The site on this DUF5085 domain-containing protein poses a mixed chemical problem. Aliphatic and aromatic side chains from its strands and helices form a nonpolar surface, bordered by both acidic and basic residues, so a binder has to cover the one while accommodating the other. All structures and outcomes here are computed, and none comes from a binding experiment.

Target sequence: MKYVVAQGVTNENIFEARNVIKKRKTFHVSQMRNELDAFMTAIYEAGGHPAGPIVYSLNNVPYEGNMDIEFFLPLEEEFLEVKGMKFSSYFEINNIIMVTLNHDYEELTKEAYARLLWTLEKNNREQQTPFYHILQTEGTGQVTVLLGYAY

Starting minibinder, 94 residues: KNYEFENEELISIMEELENDEDPEMSDEEYEELLEEAAEKYFEEVDELMEEVENGEEDVDELIEKIAYLQLKFAAFVMGLFIRRFIVRARRARQ

This is the structural model for those sequences.
């Protein structure tokens, strides 16, 4: 039995982060920028300092343009209290596949989603998590799109 | 769920990884593209519903096609946001 991956797809055993502040909210697609800005501003005003990239998950198929989004940010602080947010000392996703993109994001995100789902289907695996997006702003920038699966 | 891509699309993604940096997008341009994408998505769904009502399309195929349109719309919205975020962050460091 041979494991098959789509071109550009890679496997990892785990994605993990420590000291993660999170906020989950449903809003219209037009508000994505404003909601991320609000998330970051509230964290900074509470004295938080980022220790890693912003991550967000898309937890639904948008209906009438509404998205169920969860934002994640690793912090230098070992805890932080912000109204409407949750803090976890540890965050992990096991059994992941991922694709990294560095240009043409609106077209290639479609490709990334499709290749990830194709890889699951070809290997008879079940998606166990939403799509996560790791926003890497260093250098020219890139995004890693990933999901977790079960056997 | 059939998310198959043609071989040309696989080759295209590799070639695009060698392309130039994405251009900066204004706030107005970003909002316009979001609105246009939403309108196109709803129009495509309406067309499929009409085809089924007119007996021109199978209900089972309708379900699969709508699921594909939803994924396509979600991917485009996410990709558009990512582009705006990454490009602006890059420019802010300069």
């Amino acid at each position: 039995m041979k494991y098959v991956v789509a071109q550009g797809v890679t496997n990892e055993n785990i994605f993990e982060a420590r000291n993660v502040i999170k906020k989950r909210k449903t809003f219209h697609v037009s508000q994505m920028r404003n909601e991320l800005d609000a998330f970051m501003t509230a964290i900074y005003e509470a004295g938080g300092h980022p220790a890693g990239p912003i991550v967000y998950s898309l937890n639904n198929v948008p209906y009438e343009g509404n998205m169920d989004i969860e934002f994640f940010l690793p912090l230098e602080e070992e805890f932080l209290e912000v109204k409407g947010m949750k803090f976890s000392s540890y965050f992990e996703i096991n059994n992941i596949i991922m694709v990294t993109l560095n240009h043409d994001y609106e077209e290639l995100t479609k490709e990334a989603y499709a290749r990830l789902l194709w890889t699951l289907e070809k290997n008879n695996r079940e998606q166990q998590t939403p799509f996560y997006h790791i926003l890497q702003t260093e250098g020219t920038g890139q995004v890693t799109v990933l999901l977790g699966y079960a056997y | 769920k059939n998310y198959e891509f043609e071989n040309e699309e696989l080759i295209s993604i590799m070639e695009e990884l060698e392309n130039d940096e994405d251009p900066e997008m204004s706030d107005e341009e970003y909002e316009e593209l979001l609105e246009e994408a939403a309108e196109k998505y709803f129009e495509e769904v309406d067309e499929l519903m009409e085809e089924v009502e007119n007996g021109e399309e199978d209900v089972d195929e309708l379900i699969e096609k709508i699921a594909y349109l939803q994924l396509k719309f979600a991917a485009f919205v996410m990709g558009l946001f990512i582009r705006r975020f990454i490009v602006r962050a890059r420019r802010a460091r300069q």

The binder's second helix lies across the nonpolar surface, with further contacts from its first helix and N-terminal loop. Every swap is in the binder, and each variant is built on and compared with the running best, initially the starting design.

The variant E16R, E21R, F85M scores below the start. Binder Phe85 rests against target Leu36, Ile54, Leu135 and Thr137, whereas methionine retains only Leu36. Arg16 gives up the contacts of Glu16 with target His103, and position 21 makes no lasting contact in either form. The pose also moves, so the loss cannot be assigned to one swap.

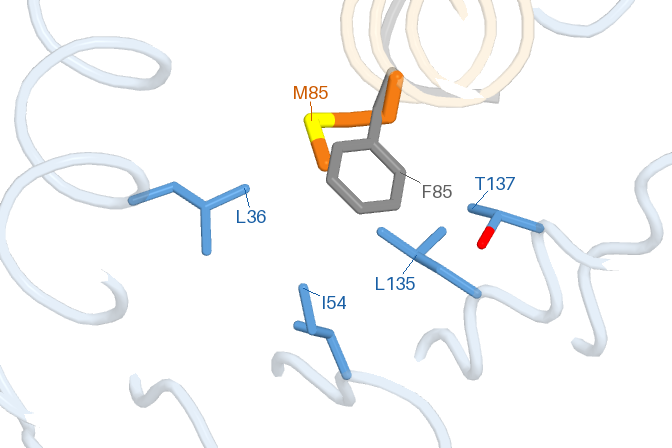
F85M beside target Leu36, Ile54, Leu135 and Thr137, with the old side chain gray, the new one orange and target residues blue. Throughout, dashed lines are the polar contacts of just the one model drawn; the text counts only contacts that most of the models share.

Together, F5L, E9F and F42M are predicted to be damaging. Originally, binder Phe5 touches target Ala114, Glu9 makes a backbone hydrogen bond to target Arg115, and Phe42 meets target Glu64. The variant cannot be placed reliably, so its new contacts are unknown.

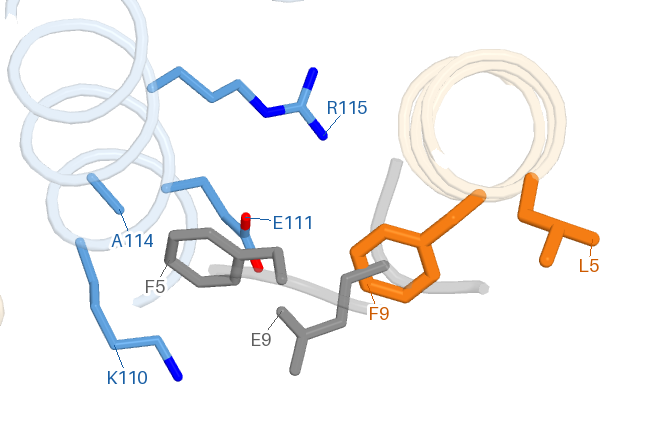
F5L and E9F, overlaid on the earlier pose, near target Glu111, Ala114 and Arg115.

Combining Y41H, Q70L and I86S gives a score far below the running best, with no dependable pose. Binder Tyr41 only grazes target Pro62, and Gln70 lies against target Val61. Ile86 covers target Tyr105 and Gly141, and a small, polar serine would plausibly leave that patch unfilled, although the swaps are not separated.

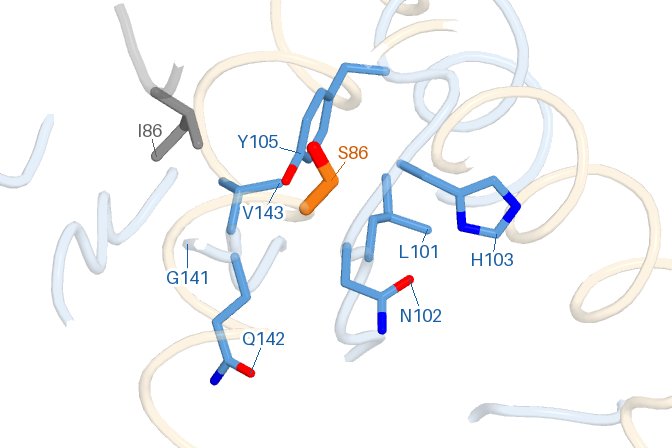
I86S, overlaid on the earlier pose, near target Tyr105, Gly141 and Val143.

On its own, I86V is predicted to be damaging, and the binding mode becomes uncertain. Valine keeps the branching and nonpolar character of isoleucine but is one carbon shorter. This suggests that reach toward target Tyr105 and Gly141 matters, which would fit the serine variant too.

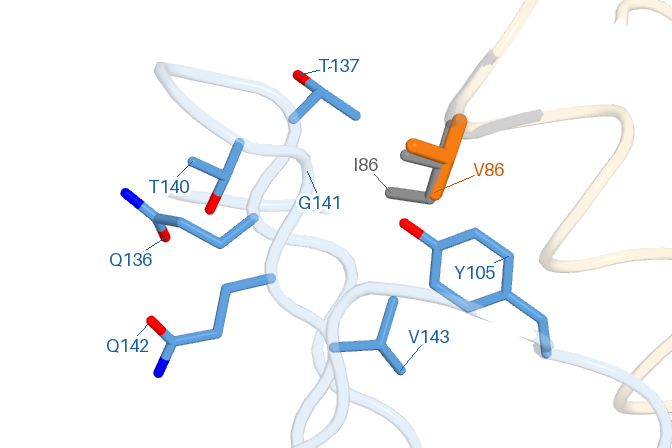
I86V near target Tyr105, Thr137, Gly141 and Val143.

With E4Q, E21L and D27A, the design scores below the running best and lacks a trustworthy pose. Binder Glu4 merely brushes target Trp118, and Glu21 has no regular partner. The most evident cost is that alanine cannot make the salt bridge of Asp27 with target Arg33, though all three swaps remove negative charge.

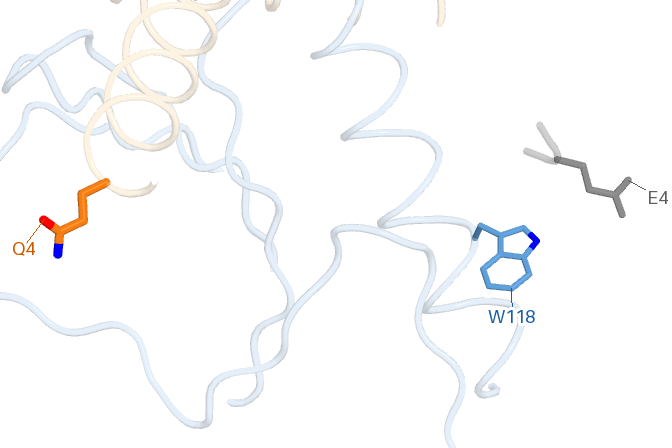
E4Q, overlaid on the earlier pose, near target Trp118.

The set E9V, L17P, R83A is predicted to be tolerated but is not carried forward. Binder Ala83 still touches target Tyr105 and Glu106, without the arginine's salt bridge to the latter. Val9 removes an acid near target Glu111 while losing the backbone bond to Arg115, and Pro17 picks up target Thr140. Gains and losses may cancel.

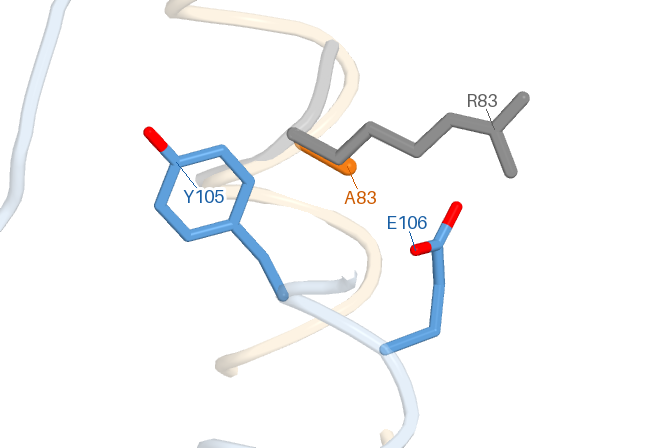
R83A beside target Tyr105 and Glu106.

The single swap F85K is predicted to be severely damaging, and no reliable placement emerges. Lysine would bring a positive charge to where the ring meets target Leu36, Ile54 and Leu135. Shedding water from that charge among nonpolar neighbours is a likely penalty.

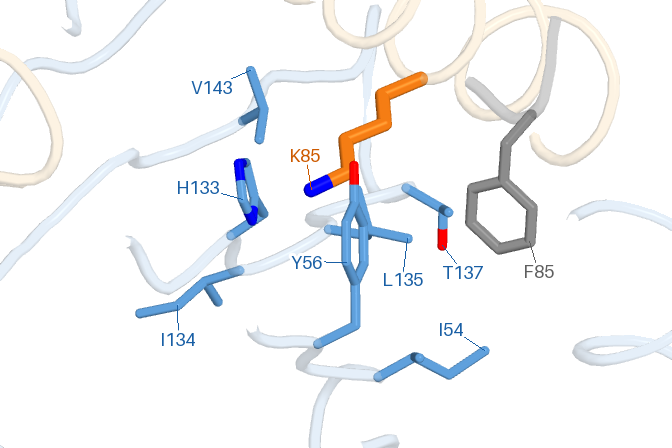
F85K, overlaid on the earlier pose, near target Ile54, Tyr56, Leu135 and Thr137.

A variant carrying F5W, N19S and I82L scores below the running best, its pose unresolved. Tryptophan adds bulk beside target Ala114, while binder Asn19 has no persistent contact to lose. Ile82 nests among target Tyr105, Leu135 and Val143, where leucine's different branching may fit less well.

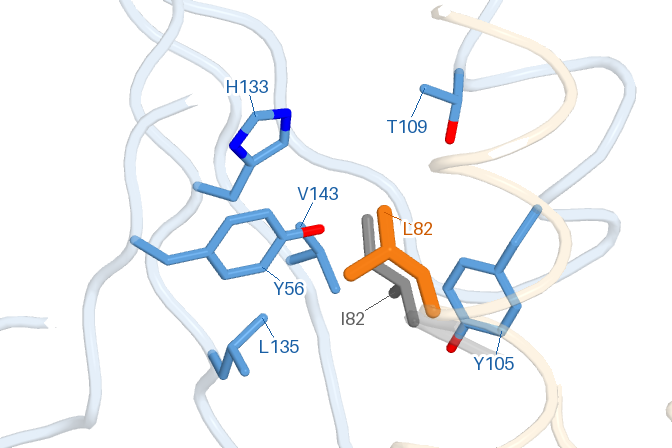
I82L among target Tyr105, Leu135 and Val143.

The swaps D27E, A74I and F81Y are jointly predicted to be damaging, leaving the placement in doubt. Each enlarges a contacting binder residue: Asp27 pairs with target Arg33, Ala74 sits against target Pro62, and Phe81 lies on target Met32, Leu36 and Tyr56. Crowding, or burial of the new hydroxyl, could be responsible.

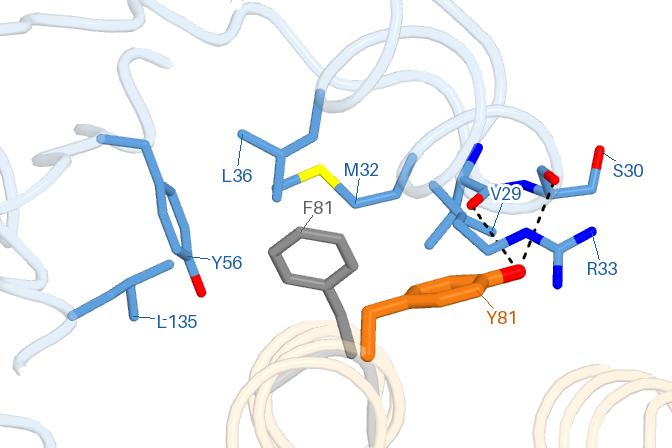
F81Y near target Met32, Leu36 and Tyr56.

Introducing N19Y, Q70H and G79W is predicted to be highly damaging and yields no credible pose. Position 19 starts without a stable partner, and histidine alters the contact with target Val61. Binder Gly79 skims target Tyr105, Glu106 and Thr109, so a tryptophan there may hold the helix off the surface.

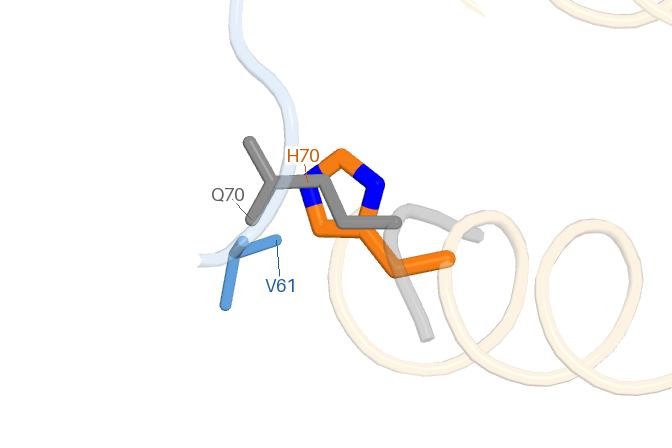
Q70H, overlaid on the earlier pose, near target Val61.

The swap K72E scores above the starting design and becomes the running best. Binder Lys72 is only in glancing contact with target Lys110, another positive residue, whereas Glu72 forms a salt bridge with it. The swap stands alone, and charge complementarity is the natural explanation.

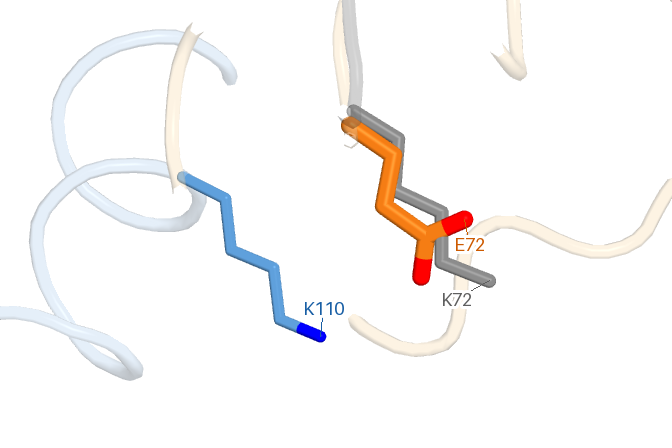
K72E beside target Lys110.

Adding N19I, Y41H and F76Q leaves the score about level, and these swaps are not retained. Binder Gln76 loses the ring's contact with target Glu106 and just grazes Lys110, while neither Ile19 nor His41 engages the target consistently. The tolerance of Y41H here suggests that Q70L or I86S drove the earlier drop.

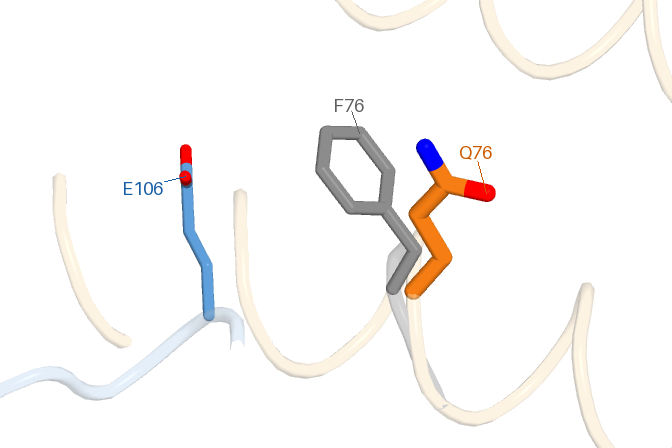
F76Q near target Glu106.

The combination F73L, F81Y, I82L scores far below the running best and cannot be positioned with confidence. It alters binder Phe73 on target Pro62, Phe81 on target Met32, Leu36 and Tyr56, and Ile82 on target Tyr105, Leu135 and Val143. Both F81Y and I82L have appeared in other lower-scoring variants, which suggests sensitivity to shape here, but neither is tested alone.

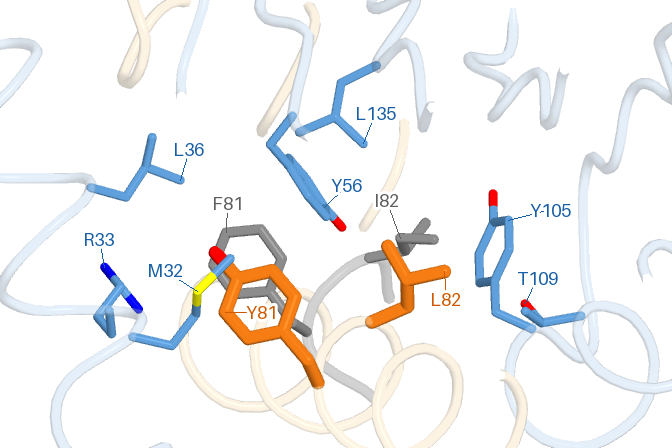
I82L and F81Y near target Met32, Leu36, Tyr56, Tyr105 and Leu135.

The variant L10D, Y30R, E57D is predicted to be advantageous and joins K72E in the running best. Beforehand, binder Leu10 brushes target Gln7 and Tyr30 brushes target Met32 and Arg33, while Glu57 has no lasting contact. None of the new side chains holds a contact, so local interactions do not explain the gain. The binder repositions: its Val77 reaches target Met67 and its Met78 reaches target Met32, while its Phe81 leaves target Leu36 and Tyr56.

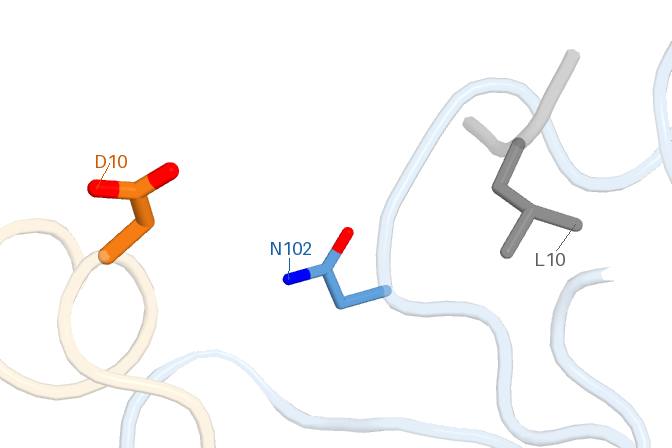
L10D near target Asn102, with the old binder overlaid on the new pose.

With Y3F, Q70R and F85Q added, the design scores above the running best and replaces it. Position 3 has no regular partner before or after. Binder Arg70 keeps target Val61 and extends to Tyr63. Gln85 retains target Leu36 and Leu135 but gives up the ring's contacts with Met32 and Tyr56. The pose changes again, bringing binder Ile11 into a backbone hydrogen bond with target Arg115 and binder Ile13 onto target Val99. Being uncharged, glutamine may be easier to accommodate than lysine, but the methionine variant shows that neutrality is no guarantee, and no swap can be credited individually.

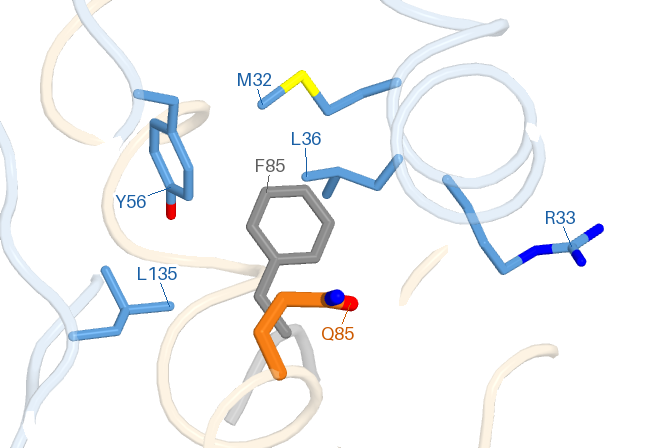
F85Q near target Met32, Leu36, Tyr56 and Leu135.

The overall best carries Y3F, L10D, Y30R, E57D, Q70R, K72E and F85Q. It scores far above the start, and its interface is predicted with confidence.

Final sequence: KNFEFENEEDISIMEELENDEDPEMSDEEREELLEEAAEKYFEEVDELMEEVENGEDDVDELIEKIAYLRLEFAAFVMGLFIRRQIVRARRARQ

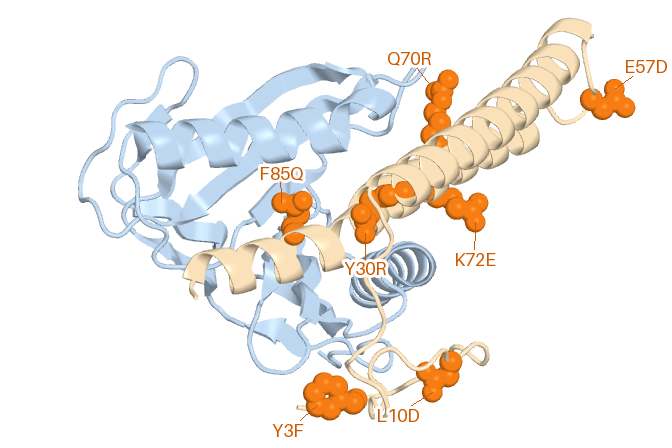
The whole final complex, with the target pale blue, the binder pale orange and side chains that differ from the start as orange spheres.

For this target, the predictions favor a helix with a closely fitted nonpolar face. Binder Met78 lies on target Tyr56, Leu58 and Met67, Phe81 on target Met32 and Leu36, Ile82 on target Tyr105, Leu135 and Val143, and Ile86 on target Leu135 and Gly141. Small residues at 74, 75 and 79 appear to let the helix approach closely, although no single swap tests this.

Around that face, the predictions favor complementary charge, most clearly an acid at 72 opposite target Lys110. The final model also pairs binder Glu31 with target Arg33, and binder Arg84 and Arg88 with target Asp37. Arginine at 70 and glutamine at 85 are supported only as part of a group. The clearest changes to avoid are shortening Ile86 and placing lysine at 85. On weaker evidence, the predictions also disfavor bulk at 74 or 79 and even conservative replacements of Phe81 and Ile82.